Scientist: We start with an antibody Fv against the REDY-like protein HapK from Amnibacterium.

Target: MLRAVYVRTLKEGVTDDEYIDAWMPEGTAREDYPARVTVSHSTVDERSTVTVFEFEGDPEHVLDDLGALVRPDWRDRVGALVEHTDVETIFVETVSYGSVEAPASA

Starting design: VH: EVQLQQSGAELVKPGASVKLSCKASGYDFDDDTLHWVKQRPGQGLEWIGLIVVDRDLTYYNEKFKTRATLTVDKSSSTAYMQLSSLTSEDSAVYYCARRSDGDFLGYNTVWGTGTTVTVSS VL: QIVLTQSPALMAASPGEKVTITCSVSSSIYIDLLHWYQQKSETSPKPWIYGARNLESGVPIRFSGSGSGTSYSLTISSLEAEDAATYYCQQMFEGSNTFGGGTKLEIK

This is the structural model for those sequences.
């Protein structure tokens, strides 16, 4: 399990849909996307985000695998929507344990 | 064949403005982004900014943000860079450049022919 | 602000010698987004090496790229006269470009 992790501050007024559109290949529905993607906003600064791409892959071929996930000009499109990016890096999962339960019904 | 043809040399006075052009051919200009880069004589390359054609979005190096304006004319597949309040430090060759196709990394694979701007009093 | 520092700024070497040019990046928060360009006098830069180590089409196999994190290099295993040029490293980060100051390589 590999994770490409991005910590970004979005420009004011940028929606999640505009942000996600910057890397989504044309004609690809989100339900058909070959990786799990999460976009999370800070609880204290809504423009501060963490985006994580989770995918199975070989660390030796990670750039090719990521290249297949994004549209060709994704870096330029993202750059035009973000104020700055503080982190871009790739992690290899070495330990996984436990489970996440749904919140108790209100 | 992908090509970026740039306008001819400019001789301008300090305080004036210049508008440089970059005509694209051989690919889908509307689904593209273009970068602009400055090179002073005897110095390295300095990024000015980019424009995302289909979204009309711009992104500038902070050093140029107040003086540079990037625009496009989709009907002629031409990108423009206007630079105002010129000084002798703006005497340089200016390039437009296109990023690589179909990879994660993104870098400038096609460069324009360059436009020489000379600012002299 | 990311700064790319190339070393040396100027060098000369004889045909057949091994040449190594370095590029240091001020921060290592990015994956291998470092690229190299060759520029000869009076021409635009030519893409040369991408993703730190991948040769562009038509680049002679005597060229190689290596490095990761904050330290990268371009190596010519056996210098030829046609390799005289200025070499620039570049990091592209979400559209934003940063270039090194260049290394001018001359033939003795």
């Amino acid at each position: 399990m590999l994770r490409a992790v991005y910590v970004r501050t979005l420009k004011e007024g940028v929606t999640d849909d505009e942000y996600i559109d910057a890397w989504m290949p044309e004609g690809t529905a989100r339900e058909d996307y070959p990786a799990r993607v999460t976009v999370s906003h800070s609880t204290v600064d809504e423009r501060s985000t963490v985006t994580v791409f989770e995918f199975e892959g070989d660390p030796e071929h990670v750039l090719d695998d990521l290249g297949a996930l994004v549209r060709p000009d994704w870096r330029d499109r993202v750059g035009a929507l973000v104020e700055h990016t503080d982190v871009e890096t790739i992690f290899v999962e070495t330990v996984s344990y436990g489970s996440v339960e749904a919140p108790a019904s209100a | 064949e992908v090509q970026l043809q740039q306008s001819g040399a400019e001789l301008v006075k300090p305080g004036a403005s210049v508008k440089l052009s970059c005509k694209a051919s051989g690919y889908d200009f509307d689904d593209d982004t273009l970068h602009w880069v400055k090179q002073r004589p005897g110095q390295g390359l300095e990024w000015i900014g980019l424009i995302v054609v289909d979204r009309d979005l711009t992104y500038y190096n902070e050093k140029f943000k107040t003086r540079a304006t990037l625009t496009v004319d989709k009907s002629s597949s031409t990108a423009y860079m206007q630079l105002s309040s010129l000084t002798s430090e703006d005497s340089a060759v200016y390039y437009c450049a296109r990023r690589s196709d179909g990879d994660f990394l993104g870098y400038n694979t096609v460069w324009g022919t360059g436009t020489t701007v000379t600012v002299s009093s | 602000q990311i700064v790319l520092t190339q070393s040396p700024a100027l060098m000369a070497a004889s045909p057949g010698e091994k040449v190594t040019i370095t590029c240091s990046v001020s921060s290592s928060i990015y994956i291998d987004l470092l690229h190299w360009y060759q520029q000869k006098s009076e021409t635009s830069p030519k893409p040369w090496i991408y993703g730190a180590r991948n040769l562009e089409s038509g680049v002679p196999i005597r060229f190689s790229g290596s490095g990761s994190g904050t330290s990268y290099s371009l190596t010519i295993s056996s210098l030829e006269a046609e390799d005289a040029a200025t070499y620039y490293c570049q990091q592209m980060f979400e559209g934003s470009n940063t270039f090194g100051g260049g290394t001018k390589l001359e033939i003795k």

How does it sit?

Colleague: All structures and binding effects here are computed, not measured. Numbering runs sequentially along each chain, without an antibody scheme. The heavy-chain loops cover the target from Leu63 to Ala80, including its charged Asp73, Asp76 and Arg77. The light-chain loops reach target Arg8, Arg75, Thr85 and Glu88. This design is the reference until a step improves on it.

Scientist: The first step swaps heavy-chain Thr33 to Asp. What happens?

Colleague: The threonine rests against target Asp73 and hydrogen-bonds to Asp76. The swap is predicted to diminish binding sharply. No reliable pose emerges, plausibly because the new carboxylate repels both aspartates.

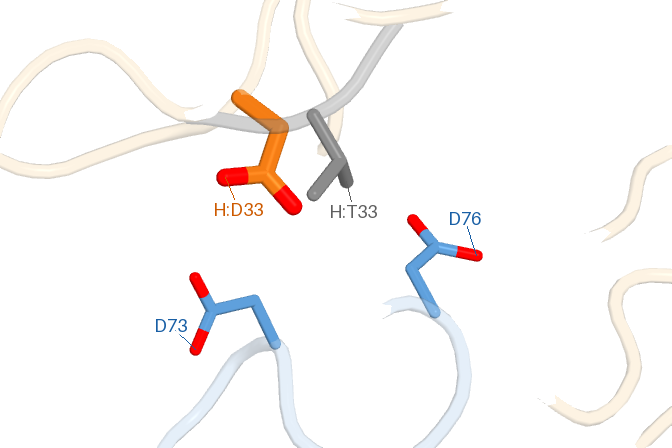
Heavy-chain Thr33 to Asp beside target Asp73 and Asp76, with the old side chain gray, the new one orange and target residues blue. These views use one predicted model apiece and draw its polar contacts as dashes; the discussion ignores those that don't recur across predictions.

Scientist: What about light-chain Ile29 to Val, Tyr30 to Lys and Glu94 to Asp?

Colleague: Ile29 and Tyr30 graze the target near Glu88, while Glu94 salt-bridges target Arg8, hydrogen-bonds to Thr85 and touches Val78. Predicted binding is essentially unchanged, so the reference stays. Asp94 keeps both polar links, which may explain the tolerance.

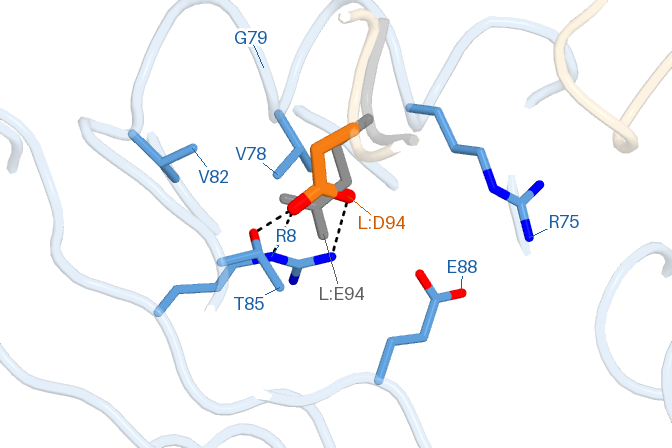
Light-chain Glu94 to Asp, with target Arg8, Val78, Thr85 and Glu88.

Scientist: And heavy-chain Thr33 to Asp and Gly106 to Asp, with light-chain Leu33 to Lys?

Colleague: Thr33 meets the target's two aspartates, Gly106 skims target Arg75, and Leu33 leans on that arginine. The predicted loss is large, with no dependable pose. Asp33 was already damaging alone, so the other swaps cannot be judged.

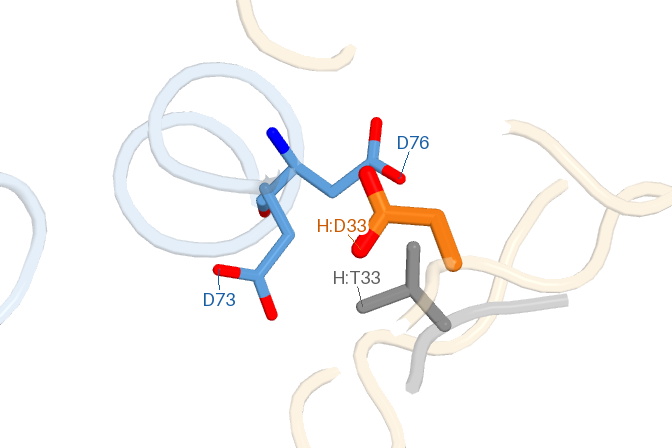
Heavy-chain Thr33 to Asp, overlaid on the reference pose near target Asp73 and Asp76.

Scientist: Next come heavy-chain Leu57 to Met and Gly106 to Tyr, plus light-chain Tyr30 to Asn.

Colleague: Leu57 sits against target Ala80, while Gly106 only brushes target Arg75, and Tyr30 target Thr85 and Glu88. The modelled interface deteriorates badly, leaving the placement uncertain. A ring replacing glycine could crowd the loop, but no swap is isolated.

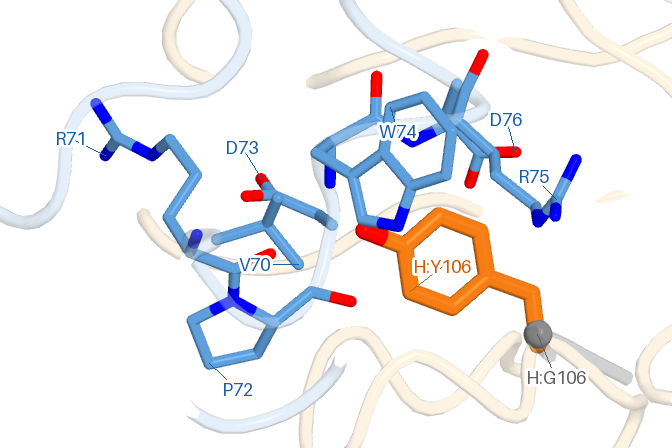
Heavy-chain Gly106 to Tyr, overlaid on the reference pose along target Val70 through Asp76.

Scientist: What does light-chain Gly95 to Met do alone?

Colleague: The glycine's backbone hydrogen-bonds to that of target Arg75. This is predicted to destabilize the complex severely. There is no trustworthy pose, but such a close approach may leave little room for a side chain.

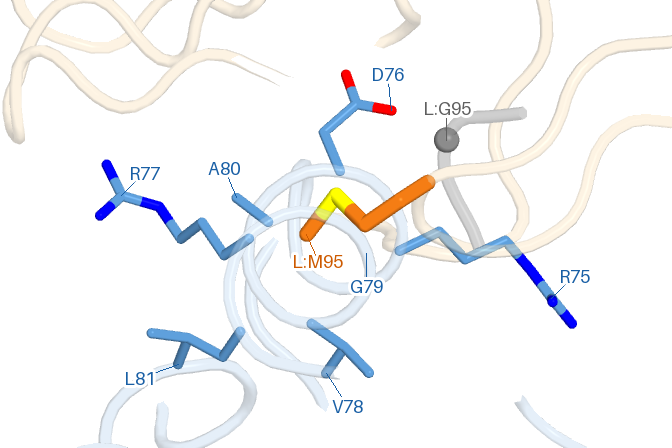
Light-chain Gly95 to Met, overlaid on the reference pose along target Arg75 through Leu81.

Scientist: And light-chain Gly95 to Leu with heavy-chain Phe104 to Leu?

Colleague: Gly95 has that same bond. Phe104 nestles against target Leu63, Leu66 and Trp74, with backbone hydrogen bonds to Trp74 and Arg75. Again there is a large predicted loss and no settled pose. That fits a need for glycine at 95, and leaves the Phe104 swap's effect unknown.

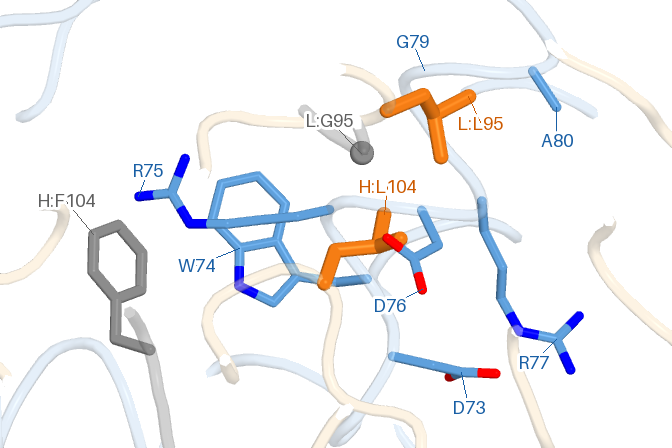
Heavy-chain Phe104 to Leu and light-chain Gly95 to Leu, overlaid on the reference pose near target Trp74, Arg75 and Asp76.

Scientist: How about light-chain Tyr30 to Phe?

Colleague: The tyrosine has only glancing contact with target Thr85 and Glu88. Removing its hydroxyl is predicted to diminish binding greatly. The binder cannot be placed with confidence, and those faint contacts don't explain why.

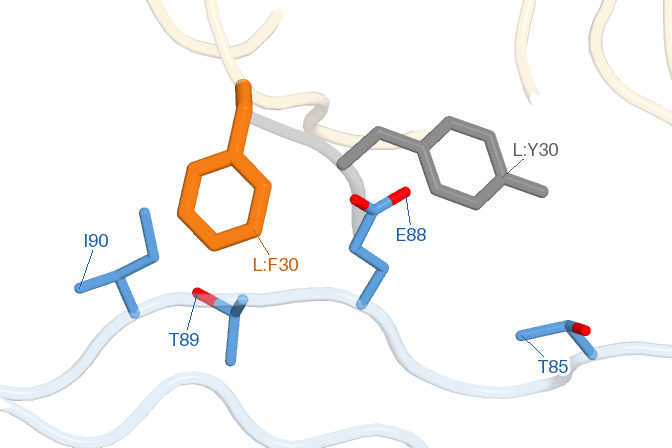
Light-chain Tyr30 to Phe, overlaid on the reference pose near target Thr85, Glu88 and Ile90.

Scientist: Then heavy-chain Val52 to Asn with Gly106 to Tyr?

Colleague: Val52 lies against target Arg77, and Gly106 just reaches target Arg75. The modelled interface deteriorates steeply, with no clear pose. Both variants carrying Tyr106 fare poorly, making it a suspect, though losing valine's nonpolar contact could also matter.

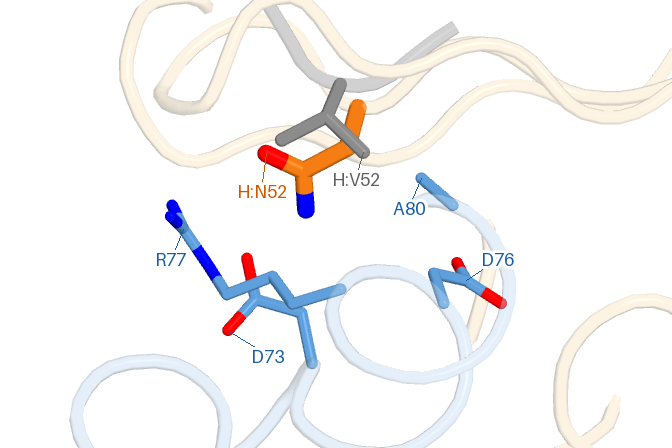
Heavy-chain Val52 to Asn, overlaid on the reference pose near target Asp76, Arg77 and Ala80.

Scientist: What follows from light-chain Leu33 to Tyr?

Colleague: The leucine leans on target Arg75. The swap is predicted to boost binding, and this becomes the reference. Tyr33 keeps that contact, reaches target Leu63 and hydrogen-bonds to Glu88, so a ring with a polar tip seems to suit this mixed patch. Meanwhile, heavy-chain Phe104 trades target Leu66 and Trp74 for Gly67.

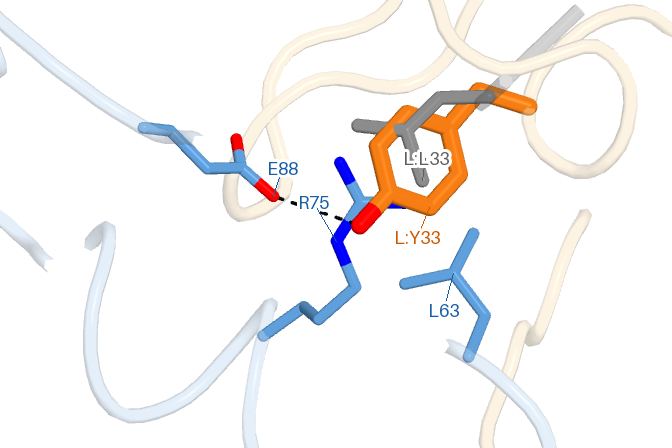
Light-chain Leu33 to Tyr, with target Leu63, Arg75 and Glu88.

Scientist: From there, what about heavy-chain Thr33 to Asn, Leu50 to Gly and Thr58 to Glu?

Colleague: Thr33 and Leu50 touch target Asp76, and Thr58 has a backbone hydrogen bond to target Lys11. Predicted binding holds about level, so these swaps are not kept. Gly50 loses its contact and Glu58 its bond, but Asn33 hydrogen-bonds to target Asp73 and Asp76, and heavy-chain Tyr59 to the latter. These changes may cancel out.

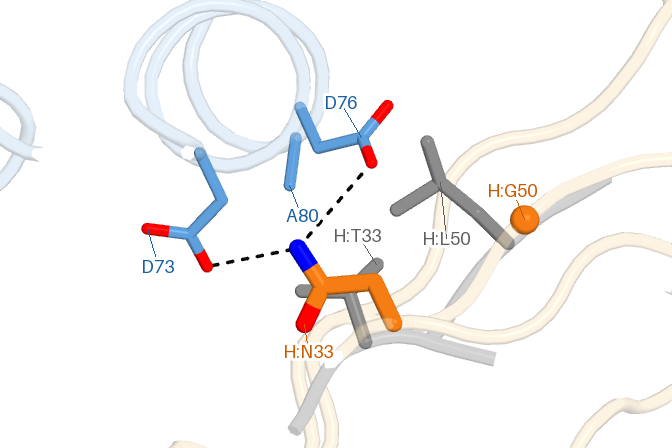
Heavy-chain Thr33 to Asn and Leu50 to Gly, with target Asp73, Asp76 and Ala80.

Scientist: And heavy-chain Arg99 to Leu with Gly102 to Arg?

Colleague: Arg99 rests on target Asp73, while Gly102 hardly meets target Pro72. The pair brings a large predicted gain and becomes the reference. Arg102 salt-bridges target Asp64 and hydrogen-bonds to the backbone of Leu63, whereas Leu99 only grazes target Asp76. Heavy-chain Asp101 also pairs with target Arg75. The new salt bridges probably help, though neither swap can take sole credit.

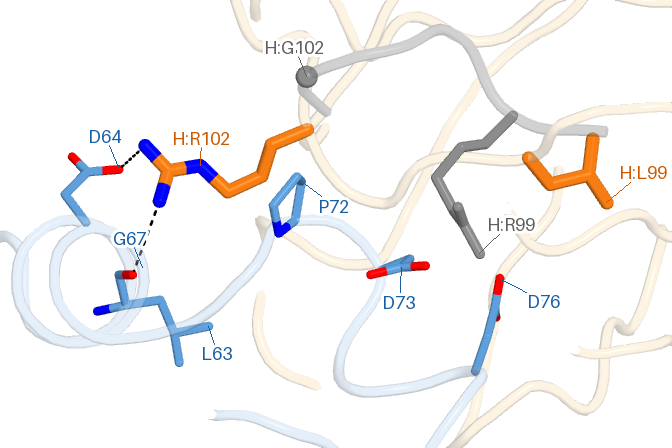
Heavy-chain Arg99 to Leu and Gly102 to Arg, with target Leu63, Asp64, Pro72, Asp73 and Asp76.

Scientist: The next step has heavy-chain Asp54 to Ser, Tyr59 to Thr and Arg102 to Lys.

Colleague: Asp54 pairs with target Arg77, Tyr59 covers target Gly79 and Ala80, and Arg102 holds target Leu63 and Asp64. Together the swaps are predicted to destabilize the complex greatly. Ser54 scarcely reaches Arg77, Thr59 keeps only Ala80, and Lys102 finds no lasting partner despite its charge. Losing both salt bridges is the likely cost.

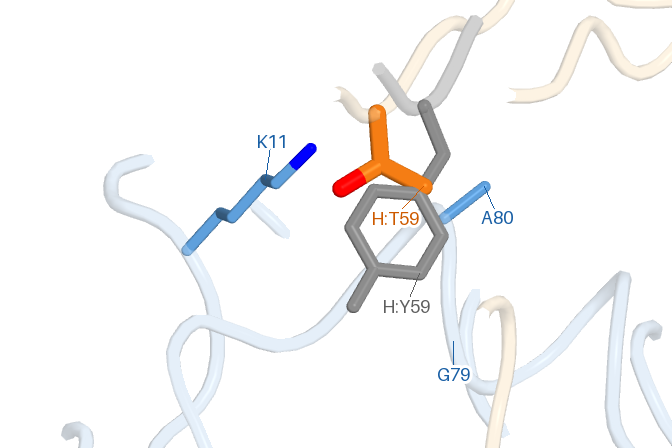
Heavy-chain Tyr59 to Thr, with target Lys11, Gly79 and Ala80.

Scientist: What about light-chain Tyr33 to Leu and Met92 to Thr?

Colleague: Tyr33 now touches target Leu63 and hydrogen-bonds to Arg75, with which Met92 makes a backbone hydrogen bond. A large predicted loss follows. Leu33 still leans on the arginine and Thr92 brushes it, but both bonds vanish, suggesting that Arg75 needs polar partners.

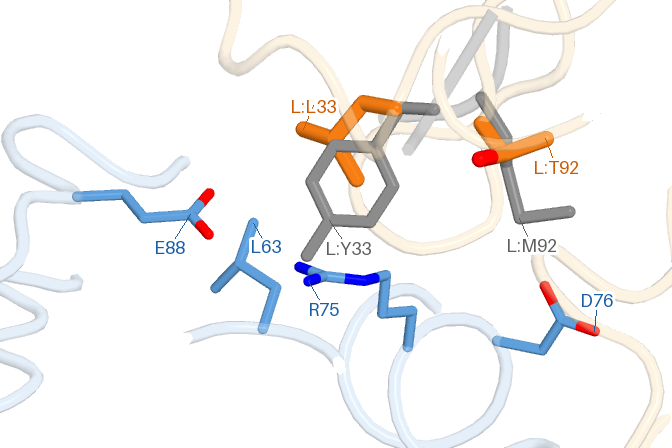
Light-chain Tyr33 to Leu and Met92 to Thr, with target Leu63, Arg75, Asp76 and Glu88.

Scientist: And heavy-chain Asp32 to Tyr and Leu105 to Tyr, with light-chain Tyr30 to Asn?

Colleague: Asp32 skims target Asp73 and Arg77, and Leu105 now has no consistent contact. Tyr30 touches target Leu63 and hydrogen-bonds to the backbone of Ile90. The modelled interface improves, so all three swaps join the reference. Tyr32 lies against target Pro72 and Asp73, and Tyr105 against target Arg71 and Pro72. Aromatic rings suit proline, which may outweigh Asn30 disengaging and heavy-chain Asp31 losing its salt bridges.

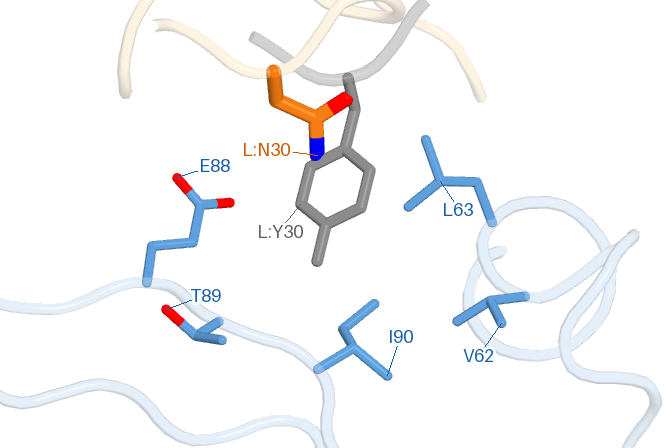
Light-chain Tyr30 to Asn, with target Leu63, Glu88 and Ile90.

Scientist: What does heavy-chain Val52 to Phe do?

Colleague: The valine still sits against target Arg77. This swap is predicted to diminish binding substantially. The ring adds contact with target Asp76 and Ala80, but heavy-chain Thr33 loses packing and a backbone bond to target Asp73, and heavy-chain Leu57 leaves target Leu81. The extra bulk probably displaces its neighbours.

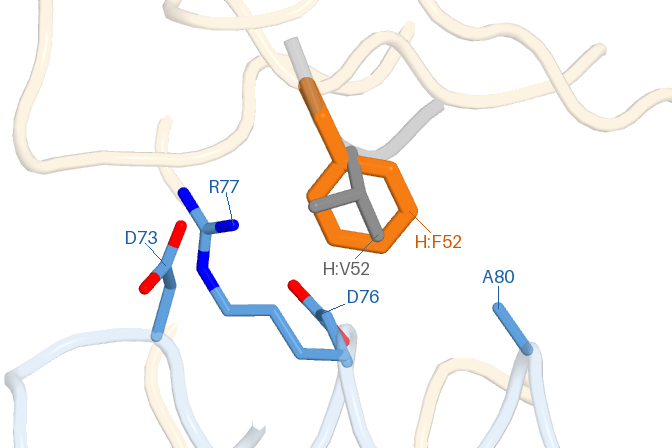
Heavy-chain Val52 to Phe, with target Asp73, Asp76, Arg77 and Ala80.

Scientist: Which design comes out best overall?

Colleague: The one carrying heavy-chain Asp32 to Tyr, Arg99 to Leu, Gly102 to Arg and Leu105 to Tyr, plus light-chain Tyr30 to Asn and Leu33 to Tyr. It shows a large predicted gain over the start, with a confidently modelled interface.

Final design: VH: EVQLQQSGAELVKPGASVKLSCKASGYDFDDYTLHWVKQRPGQGLEWIGLIVVDRDLTYYNEKFKTRATLTVDKSSSTAYMQLSSLTSEDSAVYYCARLSDRDFYGYNTVWGTGTTVTVSS VL: QIVLTQSPALMAASPGEKVTITCSVSSSINIDYLHWYQQKSETSPKPWIYGARNLESGVPIRFSGSGSGTSYSLTISSLEAEDAATYYCQQMFEGSNTFGGGTKLEIK

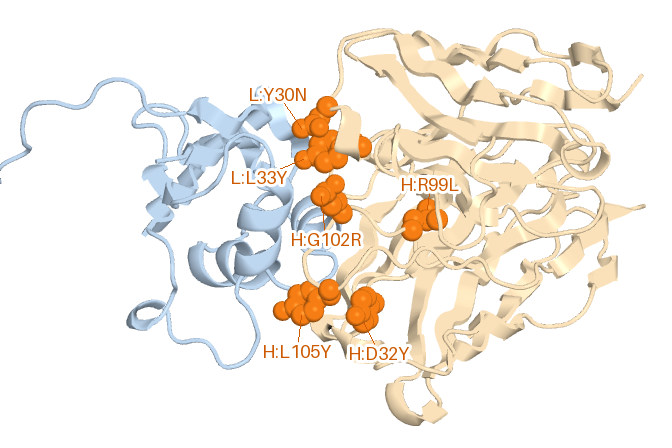
The whole final complex, with the target pale blue, the binder pale orange and side chains that differ from the start as orange spheres.

Scientist: So what does this target want from a binder?

Colleague: The predictions favor neutral hydrogen-bonding groups facing target Asp73 and Asp76, as with heavy-chain Thr33 and His35. Around these, they favor complementary charges: heavy-chain Arg102 for target Asp64, heavy-chain Asp101 for target Arg75, heavy-chain Asp54 for target Arg77, and an acid at light-chain 94 for target Arg8. Light-chain Tyr33, between target Arg75 and Glu88, is the only predicted gain traced to a single swap. Heavy-chain Tyr32 and Tyr105 around target Pro72 are supported as part of a group.

They disfavor an acid at heavy-chain 33, a bulky ring at heavy-chain 52, phenylalanine at light-chain 30 and large replacements for light-chain Gly95. Heavy-chain Gly106 also looks safer left alone, although it only ever changes alongside other swaps.